Designing a minibinder for an acidobacterial DUF5678 protein

The target is a DUF5678 domain-containing protein from Acidobacteriota.

Target sequence: MATLEQIINEARALTPAERRRLHQVLERELEQPAPAKESKPAYPTHEQERAWLEAHRDEYLGEWVALDGDRLLAHGPDARKVYEAARAKGVEAPFVERVQPKVDAFMGGWL

Starting binder: SPEMERVREMLEILRWLGEESRRLGRPVHVELRDIDGNIYRFEIHPDDPPSLPPYETLEAHVPVENILKASVPSFSVVPPQ

Folding the sequences together gives this model.
Amino acid sequence: MATLEQIINEARALTPAERRRLHQVLERELEQPAPAKESKPAYPTHEQERAWLEAHRDEYLGEWVALDGDRLLAHGPDARKVYEAARAKGVEAPFVERVQPKVDAFMGGWL
Amino acid sequence: SPEMERVREMLEILRWLGEESRRLGRPVHVELRDIDGNIYRFEIHPDDPPSLPPYETLEAHVPVENILKASVPSFSVVPPQ
């Protein structure tokens, strides 16, 4: 039986019509009772990092950044490389985030 | 398709985060967000089976109907304590 990963790899070769069909099949399997939304786990909030992002969003829009508190360790287009650059500076647990535009729900859509 | 490319990127990130978590022996916090504003937070653990496909991690934490809408906006390794 094919795994989801195998199915997704095969989907790269599908026509648009076949991709729409796959989406319909997946949606049909999901018409079981809707799951309740999960409560949030008690993780660190990264308040300093998030404040840094609010202050610098426009400067790094569309890039990944790696932060340690209010300090920018690295930035760039590839998450793994940004993470690795931050580790190379001696920070073992950087906060890594893709800087996204502030999206008004009316105008909608992550890009 | 753009949707499939986002899913592919998500799975690739989750895969190497699993490799990194096992290499470090520390969990990784992941936050996913969809275009409707739903937020999904979970951990990838070094105890997870090495053969666990990334899609099972997604299915455990994200309703399948929302996977095509989601992206990986952030992650962090749990600090050593």

All structures and outcomes here are computed rather than measured, so every statement about binding is a prediction drawn from a modelled interface.

1. His29Tyr/Glu56Met gives a predicted gain over the starting design. On the binder's first strand, His29 lies against the target's Tyr43, and tyrosine keeps that contact while also reaching Pro44. In the binder's second helix, Glu56 has no steady partner, but methionine finds the target's Leu22 as the binder repositions. Both mutations add nonpolar contact, a plausible source of the gain, though their shares cannot be separated. Both are carried forward.

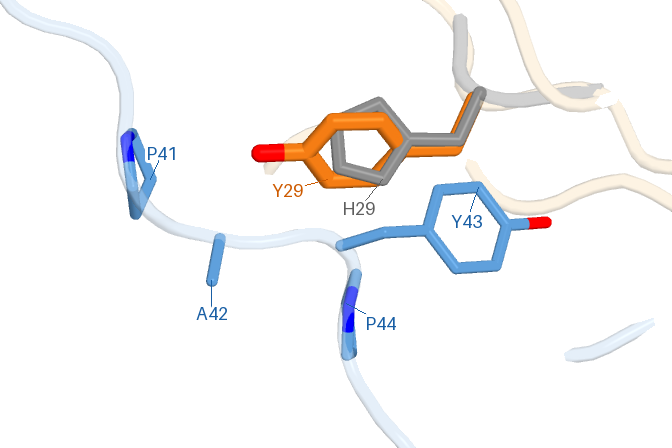
His29Tyr near the target's Tyr43 and Pro44, with the old binder overlaid on the new pose, the old side chain gray, the new one orange and target residues blue. These views use one predicted model apiece and draw its polar contacts as dashes; the text counts only contacts that most of the models share.

2. Glu20Tyr brings a large predicted loss against the best design so far. Glu20, in the binder's first helix, both rests against the target's Tyr83 and hydrogen bonds to it. With tyrosine here, the complex cannot be modelled with confidence, so there are no new contacts to inspect. A bulky, neutral ring may be a poor substitute for a carboxylate that accepts a hydrogen bond. Glu20 stays.

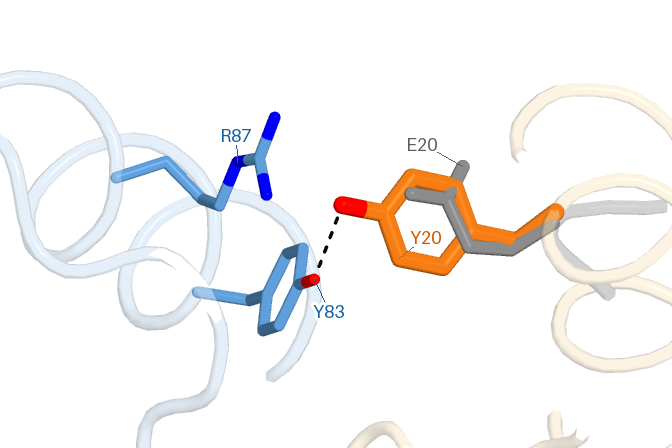
Glu20Tyr with the target's Tyr83 and Arg87.

3. With Arg33Glu/Val72Asp/Phe75Met, the modelled interface deteriorates sharply. No reliable binding arrangement emerges. The binder's Arg33 sits near the target's Arg50, so reversing its charge looks sensible on paper. However, the other mutations disturb the binder's third strand, where Val72 contacts the target's Trp64 and Arg98, and Phe75 contacts Tyr83 and Val96. Putting a charge beside Trp64 and removing an aromatic ring could each be costly, and would mask any benefit at position 33. None is kept.

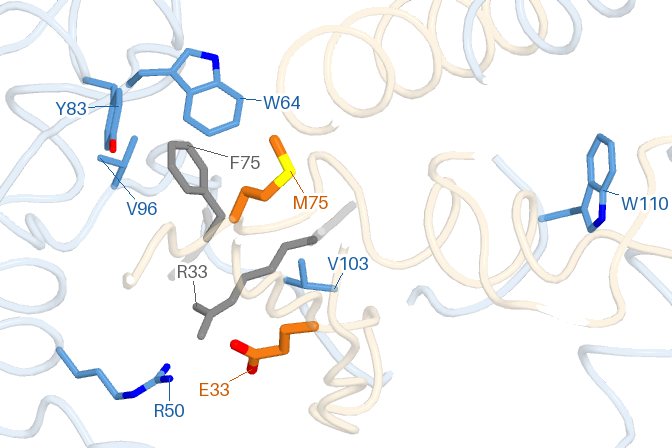
Phe75Met and Arg33Glu, shown with target residues including Arg50, Trp64, Tyr83 and Val96.

4. Leu24Asn/Met56Trp/Phe75Tyr is predicted to be very damaging. In the binder's first helix, position 24 trades its packing against the target's Arg87 for a hydrogen bond to the same residue. Tryptophan at 56 fails to hold the target's Leu22 as methionine does. Tyrosine at 75 keeps the backbone hydrogen bond and side-chain contact with the target's Val96, but touches Trp64 in place of Tyr83. The binder moves and picks up contacts with the target's Tyr43 and Gln100, yet these apparently do not repay the lost packing. All three mutations are dropped, with no single culprit identified.

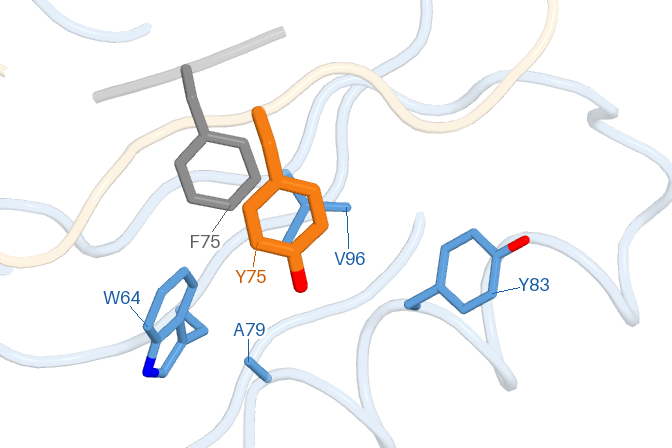
Phe75Tyr among the target's Trp64, Ala79, Tyr83 and Val96.

5. Pro73Met makes predicted binding stronger. Pro73, in the binder's third strand, only grazes the target's Trp64, whereas Met73 forms a backbone-to-backbone hydrogen bond with the target's Arg98. Proline has no amide hydrogen to donate and restricts the backbone, so removing it probably lets the two strands pair more fully. As the binder settles, its Phe75 gains the target's Trp64 and Ala79, and its Val77 gains Ala93. The binder's Arg33 also leaves the like-charged target Arg50, although Val72 gives up its packing against the target's Arg98. Met73 joins the best design so far.

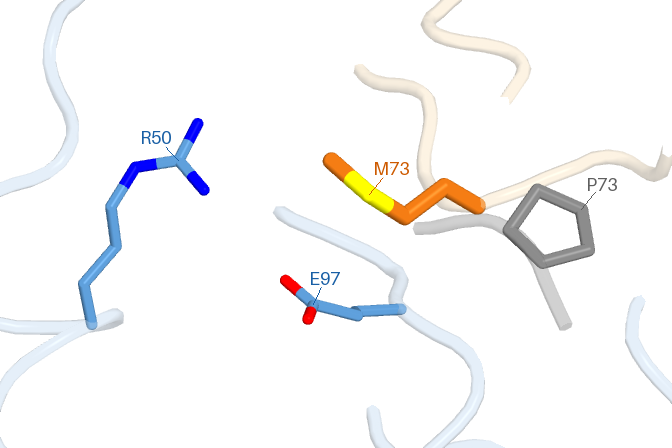
Pro73Met with the target's Arg50 and Glu97.

6. Glu9Phe/Glu20Leu produces a steep predicted loss. Both mutations remove a carboxylate from the binder's first helix. Phe9 lies against the target's Trp64 and Arg98 but cannot form the salt bridge that Glu9 makes with Arg98. Leu20 still touches the target's Tyr83, without the hydrogen bond. In the altered pose, the binder's Trp16 loses the target's Ala79 and its Leu24 loses Arg87, while its Arg33 returns to the vicinity of the target's Arg50. Hydrophobic contact seems unable to replace this pair of polar interactions, and both glutamates stay.

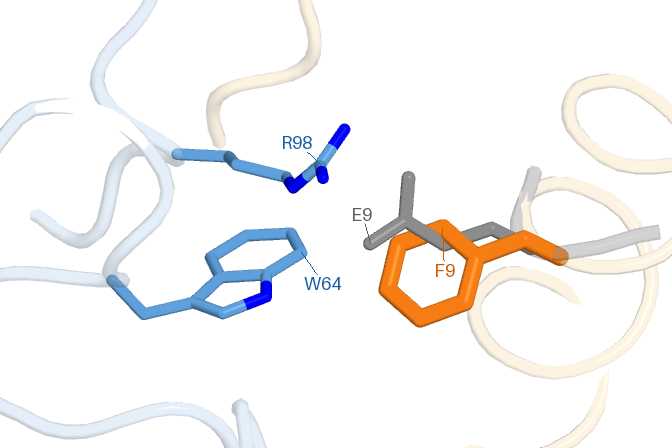
Glu9Phe beside the target's Trp64 and Arg98, with the old binder overlaid on the new pose.

7. Asp36Glu/Arg41Tyr leaves predicted binding essentially unchanged. Asp36, in a binder loop, just brushes the target's Trp110, and Arg41, on the second strand, leans on the target's Tyr43. Neither replacement has a steady partner, and the binder's Tyr55 slips away from the target's Ile7. That these losses cost so little suggests the contacts are peripheral. With nothing gained, the mutations are not kept.

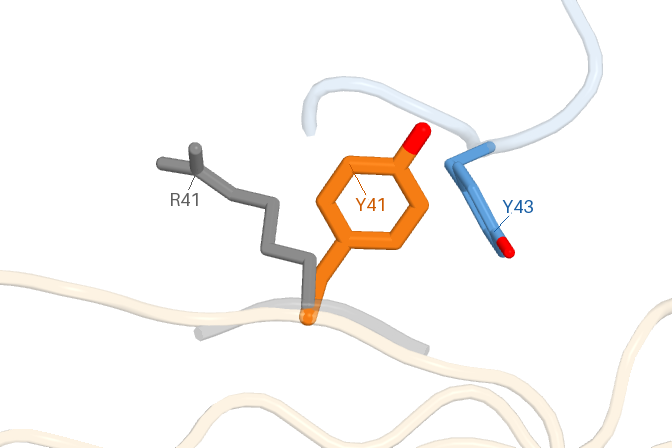
Arg41Tyr near the target's Tyr43, with the old binder overlaid on the new pose.

8. For Trp16Glu/Glu20Pro/His61Trp, predicted binding is far weaker. The binder can no longer be placed with confidence. Its Trp16 normally covers the target's Ala79, Arg80 and Tyr83, a broad surface that glutamate is unlikely to fill. Proline at 20 removes the side chain that hydrogen bonds to the target's Tyr83 and may also distort the first helix. His61, in the binder's second helix, has no steady contact to lose, so suspicion falls mainly on the other two mutations. The set is discarded.

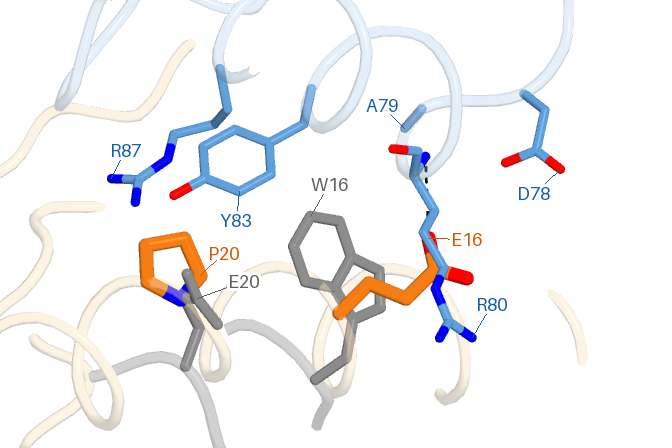
Trp16Glu and Glu20Pro with the target's Ala79, Arg80, Tyr83 and Arg87.

9. Trp16Phe is predicted to be tolerated, with little change either way. The smaller ring gives up the target's Ala79 but still lies against Arg80 and Tyr83, and the binder's Glu43 picks up the target's Pro41. A single aromatic ring appears sufficient for this patch, with no evident need for tryptophan's extra bulk. The best design so far retains Trp16.

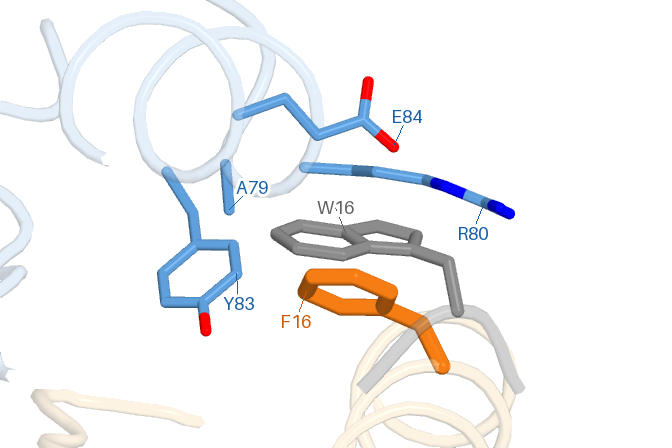
Trp16Phe with the target's Ala79, Arg80, Tyr83 and Glu84.

10. Val7Phe/Arg41Met/Phe75Trp results in a predicted loss. Position 7, in the binder's first helix, makes no steady target contact before or after. Met41 lets go of the target's Tyr43, though losing that contact cost little in step 7. Trp75 keeps all of phenylalanine's partners on the target (Trp64, Ala79, Tyr83 and Val96), while the binder shifts and its Trp16 loses the target's Ala79. The larger ring may crowd the site, but the contacts do not clearly explain the result. None of the three is carried forward.

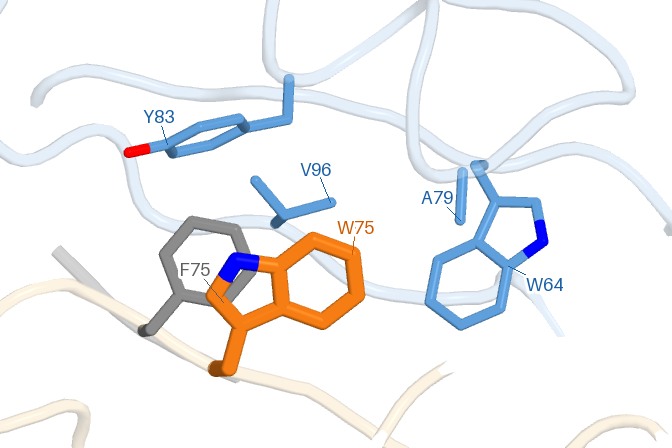
Trp75 from the Phe75Trp mutation among the target's Trp64, Ala79, Tyr83 and Val96.

11. After Trp16Pro, the modelled interface deteriorates badly. Proline touches only the target's Arg80, leaving Ala79 and Tyr83 behind. Phenylalanine also gave up Ala79 without penalty, so the lost contact with Tyr83 is the more likely problem, perhaps along with proline's tendency to disrupt a helix. The mutation is rejected.

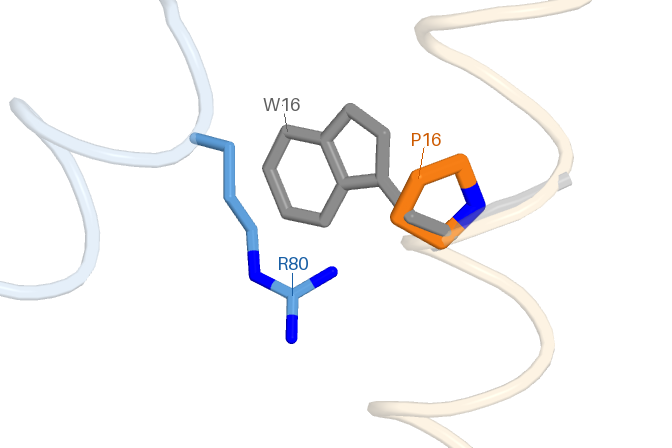
Trp16Pro beside the target's Arg80, with the old binder overlaid on the new pose.

12. Trp16Phe/Tyr29His/Ser71Tyr is predicted to be advantageous. Phe16 again holds the target's Arg80 and Tyr83, and the restored His29 keeps Tyr43 while releasing Pro44. On the binder's third strand, Ser71 scarcely reaches the target's Gln100, but tyrosine lies against both Arg98 and Gln100 and hydrogen bonds to the latter. The binder also reorients, bringing its Met4 and Val7 against the target's Leu4, and its Leu11 against Ile7. Since Trp16Phe alone was about neutral, Tyr71 is an appealing explanation, though it is never tested by itself. All three mutations enter the best design so far.

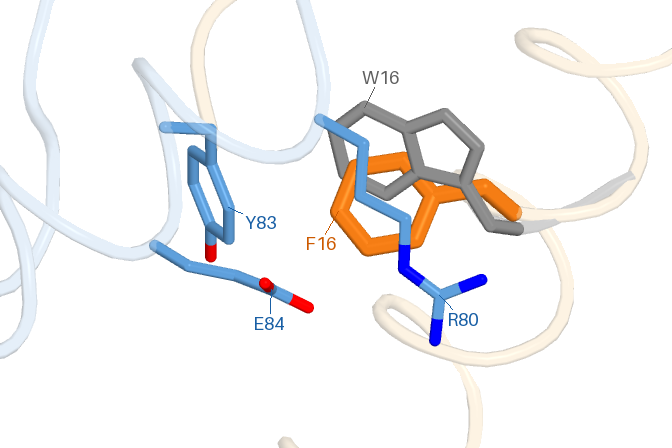
Trp16Phe with the target's Arg80, Tyr83 and Glu84, with the old binder overlaid on the new pose.

13. Phe16Lys causes a large predicted loss. Lysine still touches the target's Arg80, but it places a positive charge next to that arginine and loses Tyr83. The damage spreads as the binder moves: its Val7, Ile13 and Leu52 part from the target's Leu4, Ala79 and Leu22, respectively. As with proline, the missing ring against Tyr83 probably matters, here compounded by charge repulsion. Phe16 stays.

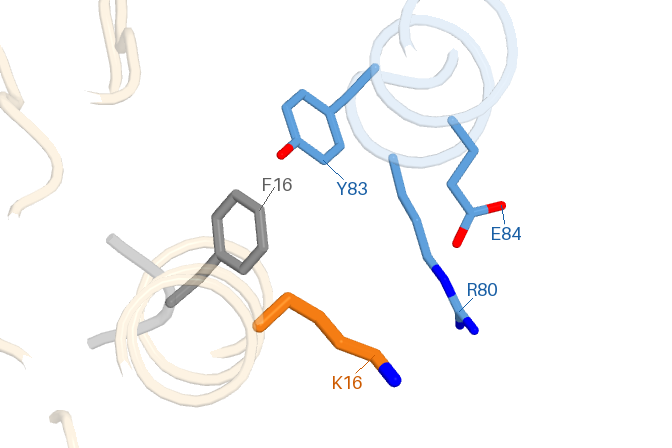
Phe16Lys with the target's Arg80, Tyr83 and Glu84.

14. Predicted binding is much weaker with Phe75Gly. The model finds no trustworthy arrangement for the complex. The binder's Phe75 fills the space among the target's Trp64, Ala79, Tyr83 and Val96, and its backbone pairs with Val96. Glycine could in principle make the same backbone bond, but it would empty that space and loosen the strand. This single mutation is the clearest evidence that the side chain at 75 is an anchor, and it is not kept.

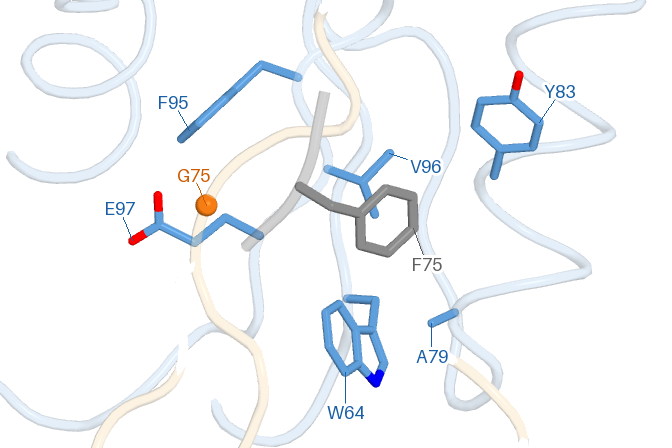
Phe75Gly with the target's Trp64, Ala79, Tyr83 and Val96, with the variant overlaid on the earlier design's pose.

15. Val72Ile weakens predicted binding. Isoleucine still touches the target's Trp64, but the backbone hydrogen bond that Val72 now makes with the target's Arg98 disappears. Its neighbours in the binder suffer too: Tyr71 loses its packing against the target's Arg98, and Met73 loses Glu97 and Gln100. One extra methylene seems enough to nudge this stretch of strand away from the target, even with the overall pose preserved. Val72 stays.

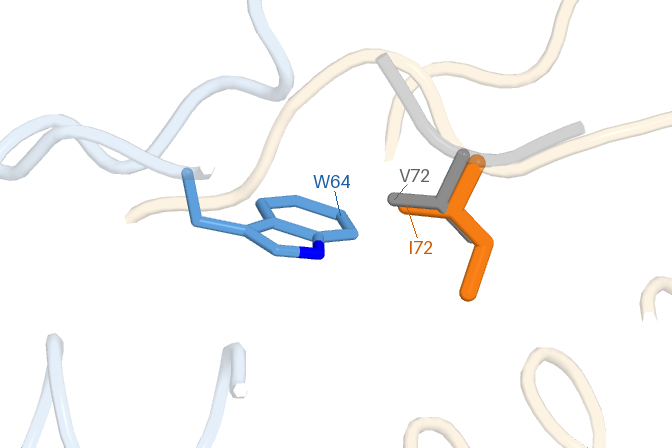
Val72Ile beside the target's Trp64.

16. Phe16Tyr/His29Lys/Leu68Val is predicted to be damaging. Tyr16 keeps the target's Arg80 and Tyr83 and adds a hydrogen bond to Glu84. However, Lys29 makes only glancing contact with the target's Tyr43, and the shorter Val68, in the binder's third helix, no longer reaches the target's Leu4. The binder's Met4, Val7 and Leu11 also lose their hold on the target's Leu4 and Ile7. The lost packing plausibly outweighs the new bond, so this step says little against Tyr16 itself. The mutations are dropped.

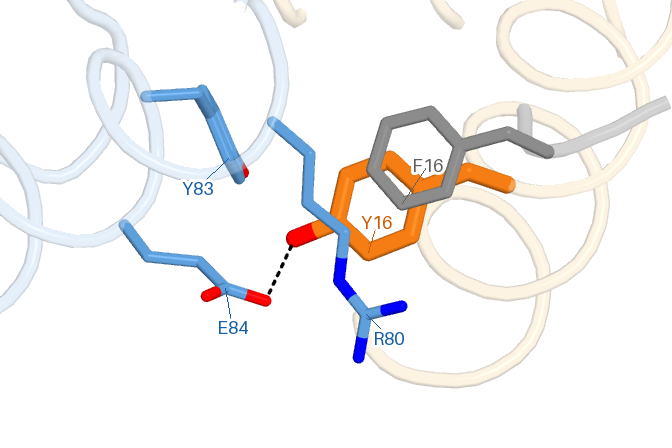
Phe16Tyr with the target's Arg80, Tyr83 and Glu84.

The best design overall comes from step 12. It differs from the start by Trp16Phe/Glu56Met/Ser71Tyr/Pro73Met, has a confidently modelled interface, and is predicted to bind far more strongly.

Final binder: SPEMERVREMLEILRFLGEESRRLGRPVHVELRDIDGNIYRFEIHPDDPPSLPPYMTLEAHVPVENILKAYVMSFSVVPPQ

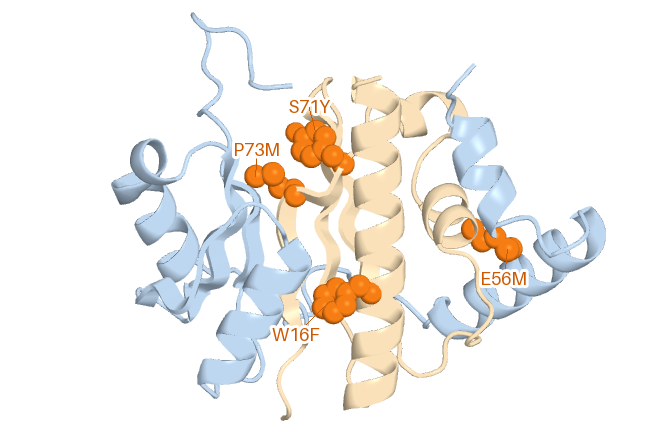
The whole final complex, with the target pale blue, the binder pale orange and the side chains that differ from the start as orange spheres.

The predictions favor a binder whose residues 71 to 77 run alongside the target's strand from Phe95 to Arg98, with backbone hydrogen bonds to Val96 and Arg98. On the binder, that means phenylalanine at 75 to fill the hydrophobic site, compact valine at 72, methionine rather than proline at 73, and probably tyrosine at 71 to reach the target's Gln100. Glycine at 75 is strongly disfavored, and methionine, tyrosine and tryptophan there appear only in combinations that lose ground.

In the binder's first helix, the predictions favor phenylalanine or tryptophan at 16, against the target's Arg80 and Tyr83, and disfavor proline or lysine. They also support keeping glutamate at 20 for the target's Tyr83 and, less certainly, at 9 for its Arg98.

Finally, the favored design covers the target's N-terminal helices with nonpolar side chains: the binder's Met4, Val7 and Leu68 on the target's Leu4, Leu11 on Ile7, and Met56 on Leu14 and Leu22. These are not tested individually, but the models suggest avoiding mutations that sacrifice such packing for an extra hydrogen bond.